Our target was an FMN-dependent NADH-azoreductase from bacteria, one of the flavin enzymes that use NADH to reduce azo compounds. Against it we placed a minibinder of 67 residues, and we changed that binder a little at a time. The structures and the binding effects I describe were all computed; they are plausible, but nobody has measured them.

The target sequence was: MTHILIVESSPRGTESASRKLTGKLRERLEMQYPEATIIERDLVKDALPQLDQPTLKAISTKDPVEAESLKEAAYLSDQLVDELMMSDLLVIACPMWNFGIPPSLKAWIDYVVRAGKTFNYAGAG

The starting binder was: QKFRVVSAVRITFETNDGKRITIFFLPVEDGDEKFALIVIVPKRDDDDDDDDDDDDDDDVLELFLLN

Folding the sequences together gives this model.
């Protein structure tokens, strides 16, 4: 079963051009993949907490005993990573209105970019 | 409302596990608003069929180029 994750990060809400476009894309994806599971992760409506020191420690530790003792602090990151890693197609809508990406999208990236879980080092084969 | 895809950049990486990840970066303009769609197509871990990978990428790209 195909899993599709659409990540919304526009602060403009329902009047956003990027949200209108992802709405059209969702309709096309539903037509093309009628049995697909499509998950929308709206980073503005369901804002992620600022990454704090306990959470950072929980997701960055390489000690399995420490990781187990801190697992509740890592729970949200683990959820987001699982959601991402189940996806066969990832769509990120990223407004480009400043010298970077929206803060909400940066927060999501901080929760999901974890060495050995969501990426491997280039050339580390 | 009409969306314009300014350009399409396709980047393909191969991970140390032999997985292929294709990233489409699609800059889009709508009036004065500028944004990007970033579409990531990872190859599934248990997928050994290499002959169809390029065709799958093209199908995904066509889904996102319309408007």
């Amino acid at each position: 079963m195909t899993h599709i994750l659409i990540v919304e990060s526009s602060p403009r809400g329902t009047e956003s051009a990027s949200r209108k476009l992802t709405g059209k894309l969702r309709e096309r994806l539903e037509m093309q993949y009628p049995e697909a599971t499509i998950i929308e992760r709206d980073l503005v409506k369901d804002a992620l907490p600022q990454l704090d020191q306990p959470t950072l420690k929980a997701i960055s530790t390489k000690d399995p005993v420490e990781a187990e003792s801190l697992k509740e602090a890592a729970y949200l990151s683990d959820q987001l990573v699982d959601e991402l890693m189940m996806s066969d197609l990832l769509v990120i809508a990223c407004p480009m209105w400043n010298f970077g990406i929206p803060p909400s999208l940066k927060a999501w990236i901080d929760y999901v970019v974890r060495a050995g879980k969501t990426f491997n080092y280039a050339g580390a084969g | 409302q009409k969306f314009r895809v300014v350009s399409a950049v396709r980047i393909t990486f191969e991970t140390n596990d032999g997985k292929r990840i294709t990233i489409f970066f699609l800059p889009v303009e709508d009036g004065d608003e500028k944004f990007a769609l970033i579409v990531i197509v990872p190859k599934r871990d248990d997928d050994d069929d290499d002959d169809d990978d390029d065709d799958d990428d093209d199908d995904v790209l066509e889904l996102f180029l319309l408007n």

The starting design sat with its third strand alongside the target strand that runs from L89 to P95. Binder residues K34, A36, I38 and I40 paired backbone to backbone with the target's M96, C94, I92 and L90. On the same strand, binder F35 and L37 reached the target's L21, which lies on a helix next door. The binder's own helix came in near its C-terminal end, where L63 and F64 met target residues Q32, L25 and V91. Charge played a part at the edges: binder E33 faced target R12, and binder R44 faced target D88. This was the first current lead.

We began with F3Y + N16Y, both in binder loops. F3 had lain against A17, K20, L21 and K24 on the target helix, while N16 had no steady partner. With these two mutations, the binder was predicted to bind the target just as strongly as before, so the lead stayed put. Y3 kept L21 and K24, and Y16 only brushed A122 and G123. Tyrosine retains phenylalanine's aromatic ring, which may be why so little changed.

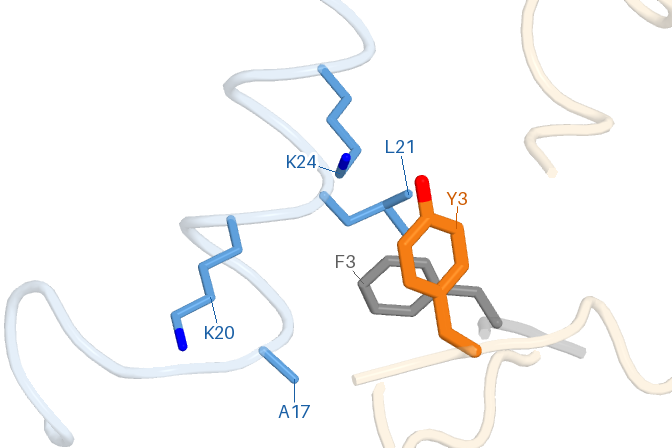
F3Y in close-up, with the old side chain in gray, the new one in orange, and target residues A17, K20, L21 and K24 in blue. The close-ups each come from a single predicted structure, whose polar contacts are dashed; a bond that most other predictions lack is treated as absent in the text.

Next came P42F, near the end of the binder's third strand, where P42 had rested against target D88. Set against the current lead, the P42F variant was found to have superior predicted binding, and it became the new lead. F42 still touched D88 and now also paired with it through the backbone. Proline has no backbone N–H, so replacing it probably made it easier to extend the strand pairing.

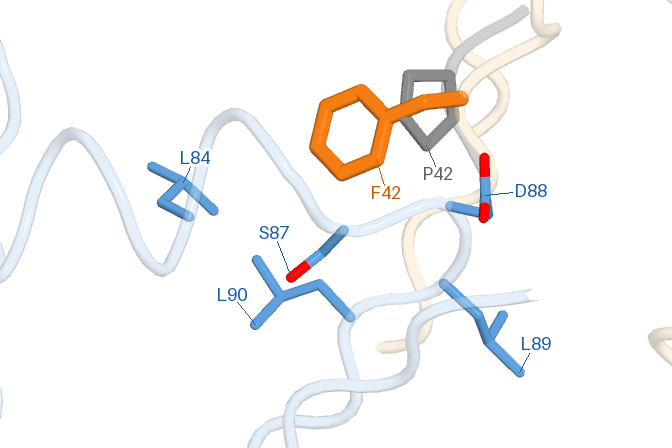
P42F in close-up, with target residues L84, S87, D88, L89 and L90.

We then tried K34Y + L63I. K34 had paired with target M96 through its backbone alone. L63, on the binder's helix, had touched target Q32 and made a backbone hydrogen bond to R28. The predicted change in binding was an increase, and both mutations were carried forward. Y34 kept its pairing and laid its side chain on M96, while I63 now touched R28, L29, Q32 and Y33. More nonpolar contact probably helped, but the two mutations were never separated.

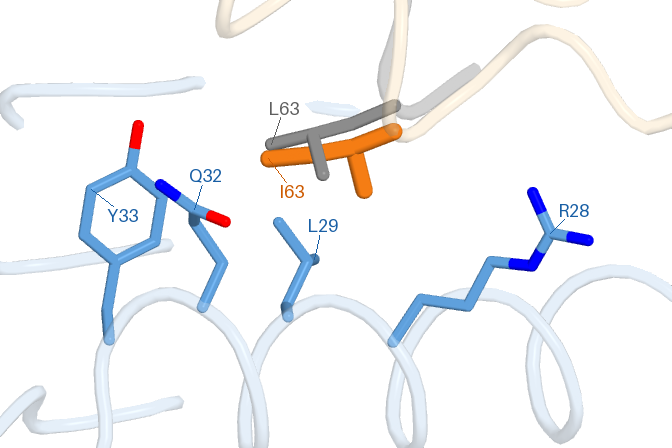
L63I in close-up, with target residues R28, L29, Q32 and Y33.

V60A + L65V trimmed two hydrophobic residues near the binder's C-terminus. V60 had lightly touched target Y33 and L89, and L65 had lightly touched R28. With both mutations, the binder was predicted to bind the target less strongly, and the lead was kept. Neither new residue held a steady contact, and neighboring I63 lost its hold on R28. Smaller side chains probably left less surface to bury, though we can't say which mutation cost more.

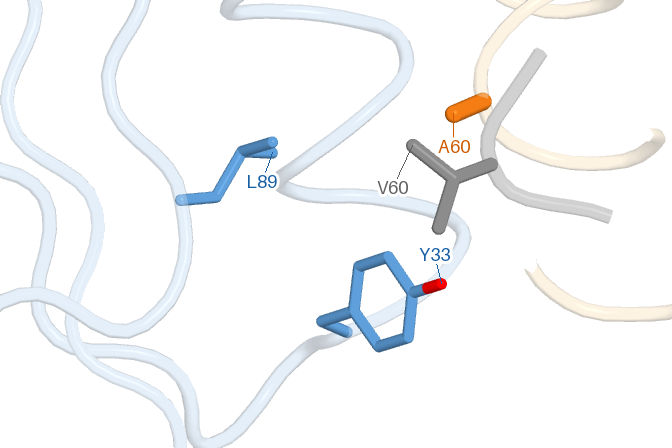
V60A in close-up, with target residues Y33 and L89.

The next variant was F64Y + L65V. F64 had sat among target residues L25, L29, L89 and V91, while L65 again had only its light touch on R28. Set against the current lead, this variant was found to be far inferior in predicted binding, and it was dropped. Y64 kept only L25, and V65 had nothing steady. Tyrosine's hydroxyl may be unwelcome in such a greasy pocket, although L65V was there too and may have contributed.

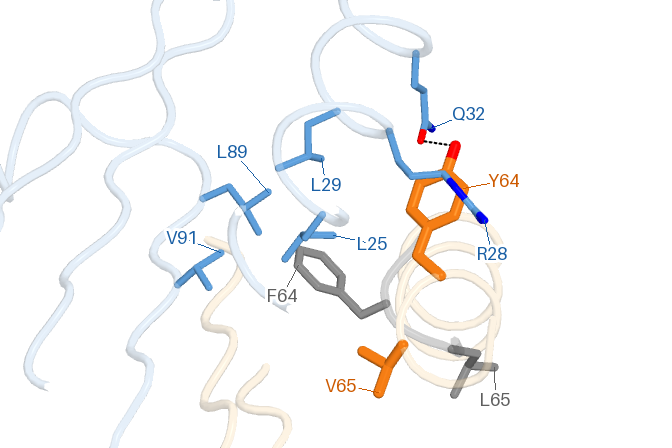
F64Y and L65V in close-up, with target residues L25, R28, L29, Q32, L89 and V91.

Then came L37F + V60L. L37, on the third strand, had rested on target L25, and V60 had its slight contact with Y33 and L89. The predicted change in binding was a decrease, so the lead stood. F37 now touched L21, T22 and A93 instead of L25, and L60 was much as V60 had been. Elsewhere, binder F64 lost L29 and I63 lost Y33. The larger ring may have pushed its neighbors aside, but this pair alone couldn't settle it.

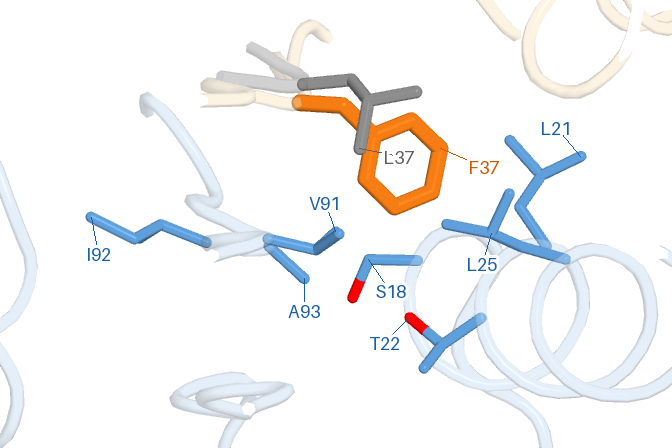
L37F in close-up, with target residues S18, L21, T22, L25, V91, I92 and A93.

F35V was a single mutation on the same strand. F35 had covered target A17, S18 and P95. With valine there, the binder was predicted to bind the target just as strongly, and the lead did not change. V35 still reached A17 and S18, and it picked up L21 and A93 in place of P95. The site probably asks for something nonpolar more than for a ring.

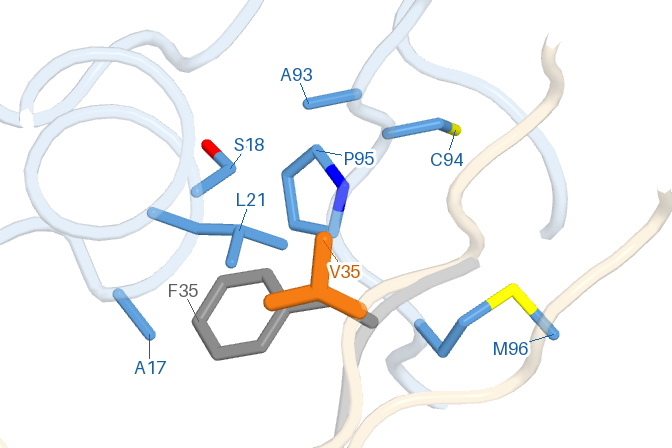
F35V in close-up, with target residues A17, S18, L21, A93, C94, P95 and M96.

We returned to L37F, this time alone, with L37 again starting from its contact with target L25. Set against the current lead, the variant was found to be inferior in predicted binding, and it was not kept. F37 actually touched more of the target, namely L21, L25 and A93, yet binder F64 lost L29 and L89, and I63 lost Y33. So L37F was enough to cause a loss without V60L, and crowding by the bulkier ring remains a fair guess.

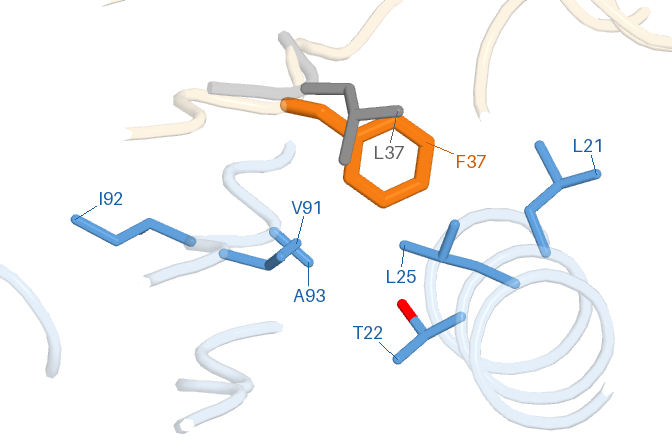
L37F on its own in close-up, with target residues L21, T22, L25, V91, I92 and A93.

A36L + D59K came next. A36 had paired with target C94 through its backbone and touched M96, while D59, on the binder's helix, met nothing on the target. The predicted change in binding was an increase, and both mutations went into the lead. L36 kept the same partners, and K59 still touched nothing. Leucine offers more nonpolar surface to M96, which may have helped, but the contribution of D59K was not isolated.

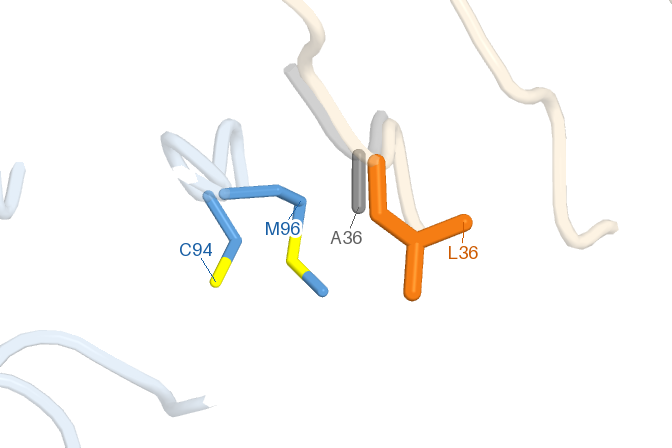
A36L in close-up, with target residues C94 and M96.

At that same position we tried L36M, with L36 paired to target C94 and lying on M96. With methionine, the binder was predicted to bind the target just as strongly, so leucine stayed. M36 held both partners. The two side chains are similar in size and both nonpolar, which fits a tie.

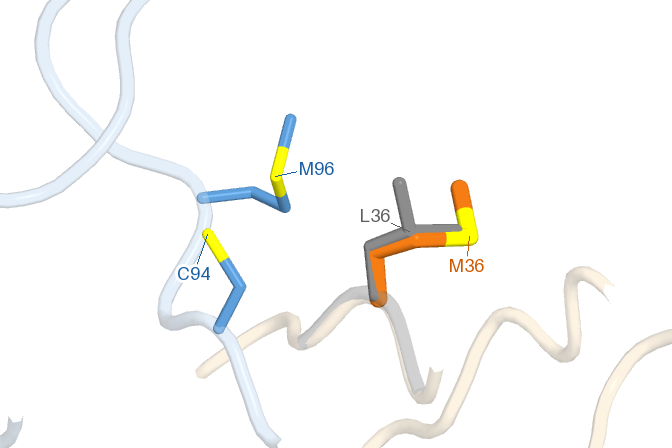
L36M in close-up, with target residues C94 and M96.

Q1W + F3I changed the binder's N-terminal end. Q1 had touched target K20, and F3 had touched K20 and L21. Set against the current lead, this variant was found to be far inferior in predicted binding, and it was discarded. W1 stayed on K20, but I3 kept only L21. Losing the aromatic ring at position 3 may have hurt, though Q1W could equally share the blame.

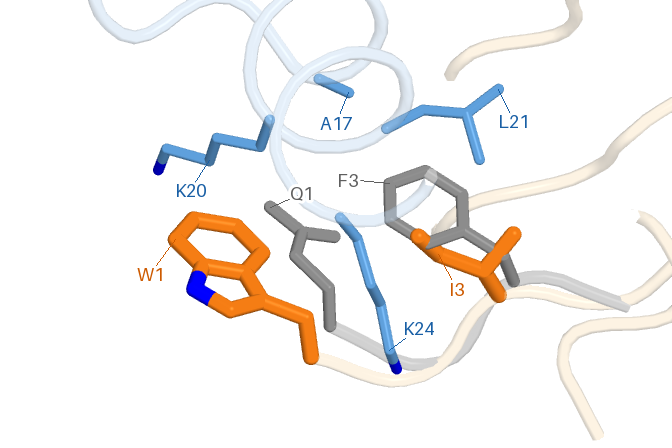
Q1W and F3I in close-up, with target residues A17, K20, L21 and K24.

E14M sat on the binder's first strand, where E14 had no steady contact with the target. The predicted change in binding was none, and the lead was unchanged. M14 found no partner either, so the likely reason is simply that this position lies away from the interface.

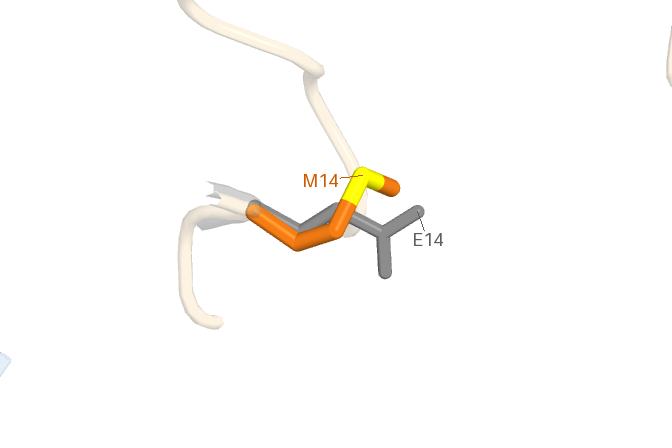
E14M in close-up, with no target residue near enough to be drawn.

K43Y + D56E followed, and neither K43 nor D56 had touched the target. With both mutations, the binder was predicted to bind the target more strongly, and they were carried forward. E56 now made a hydrogen bond to target Y33, while Y43 still had no contact. Glutamate carries the same charge as aspartate on a longer side chain, which may have let it reach. Even so, K43Y was never tested apart.

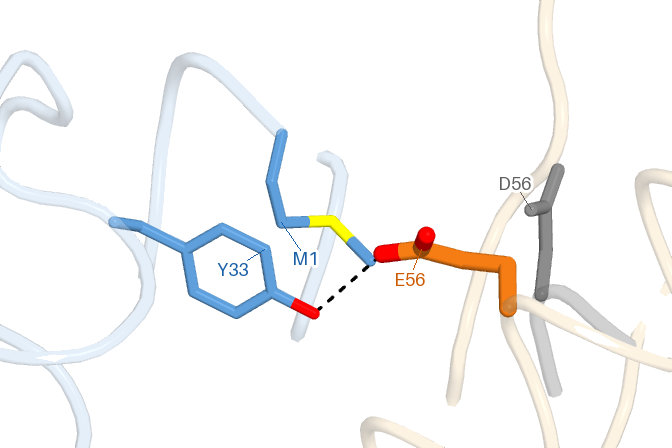
D56E in close-up, with target residues M1 and Y33.

Then we tried F3D + Y34F. F3 had been resting on target A17, K20 and L21, and Y34 had been pairing with M96 through its backbone. Set against the current lead, the variant was found to be inferior in predicted binding, so it was left behind. D3 had no steady contact at all, while F34 kept the pairing and lay on M96. A charged side chain is a poor replacement for a nonpolar one beside L21, which probably mattered, but Y34F can't be cleared.

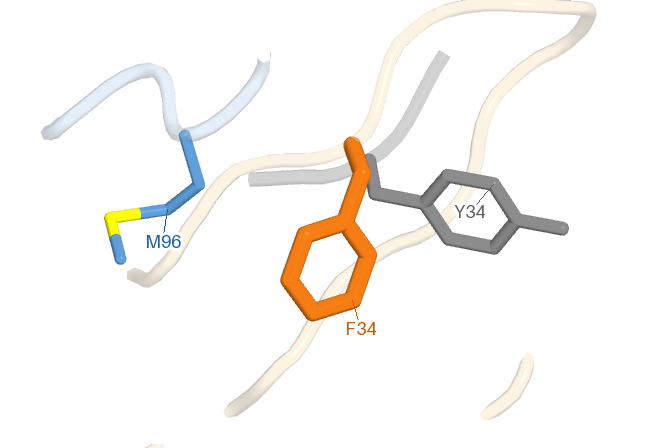
Y34F in close-up, with target residue M96.

F35I revisited the third strand, where F35 was touching target A17, S18, L21 and P95. The predicted change in binding was none, and phenylalanine remained. I35 kept A17, S18 and L21 and exchanged P95 for A93. Isoleucine is also nonpolar, which would explain why it served about as well.

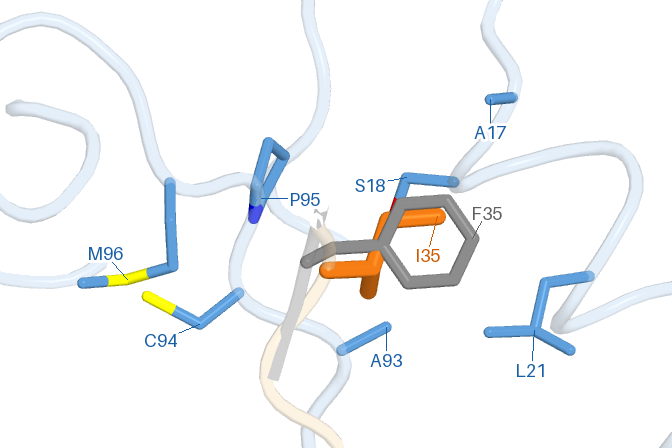
F35I in close-up, with target residues A17, S18, L21, A93, C94, P95 and M96.

L37D + F64V struck two hydrophobic contacts together. L37 had touched target L21, L25 and A93, and F64 had touched L25, L29, L89 and V91. With both mutations, the binder was predicted to bind the target much less strongly, and the lead held. The model could not place this variant reliably, so there are no new contacts to read. A charge put among nonpolar residues is a likely culprit, though F64V also removed bulk.

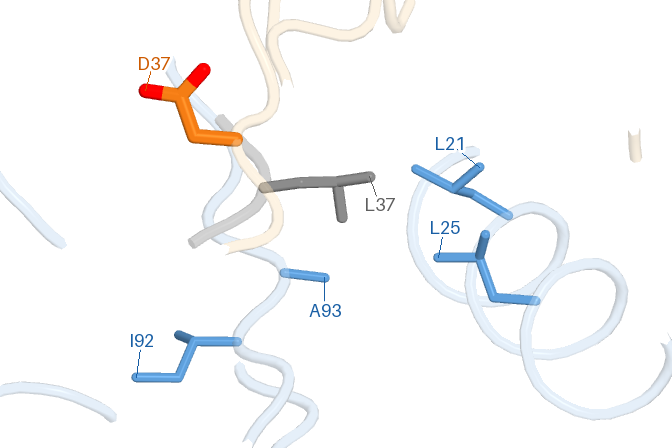
L37D laid onto the earlier design's pose, with target residues L21, L25, I92 and A93.

I38W + V39L was also on the third strand. I38 had paired with target I92 through its backbone, and V39 had grazed L89 and L90. Set against the current lead, the variant was found to be far inferior in predicted binding, and it was rejected. Yet W38 kept its pairing and added side-chain contact with I92, and L39 gained V91. Those contacts don't explain so large a loss; tryptophan's sheer size may be a poor fit.

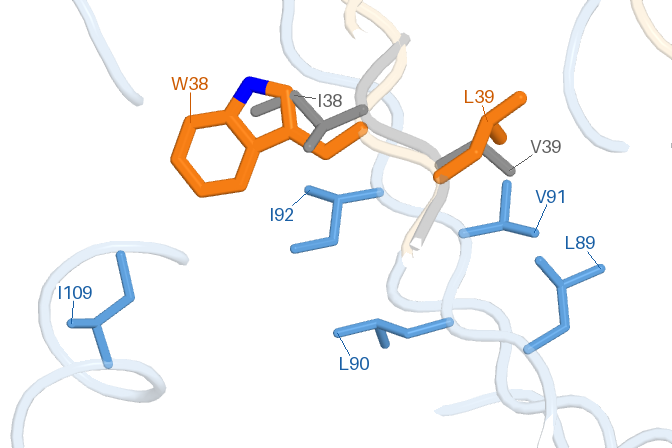
I38W and V39L in close-up, with target residues L89, L90, V91, I92 and I109.

That left the lead from K43Y + D56E as the best design overall. It carried P42F, K34Y, L63I, A36L, D59K, K43Y and D56E, and its predicted binding was far stronger than the starting design's.

The final sequence was: QKFRVVSAVRITFETNDGKRITIFFLPVEDGDEYFLLIVIVFYRDDDDDDDDDDDEDDKVLEIFLLN

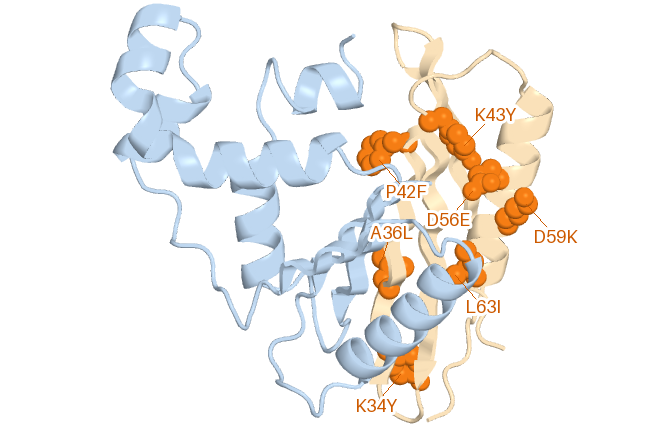
The whole final complex, with the target in pale blue, the binder in pale orange, and the side chains that differ from the start shown as orange spheres.

So what did this target seem to want? The predictions favored a binder strand paired along target L90 to M96, extended to D88 by a residue other than proline at position 42. At 36, leucine and methionine were equally good, and at 35 phenylalanine, valine and isoleucine all served. Position 37 favored leucine: phenylalanine alone was worse, and aspartate appeared only in a paired variant that lost badly. Position 64 seemed to want phenylalanine in its nonpolar pocket, and position 3 an aromatic side chain, though every alternative at those two sites was tested alongside another mutation. On the binder's helix, isoleucine at 63 and glutamate at 56, near target Y33, came in with gains they shared with other changes. At the edge, binder R44 kept its salt bridge with target D88 in the final model. The things to avoid, as far as these predictions go, are charge or extra bulk at 37, and probably trimming the hydrophobic end of the helix.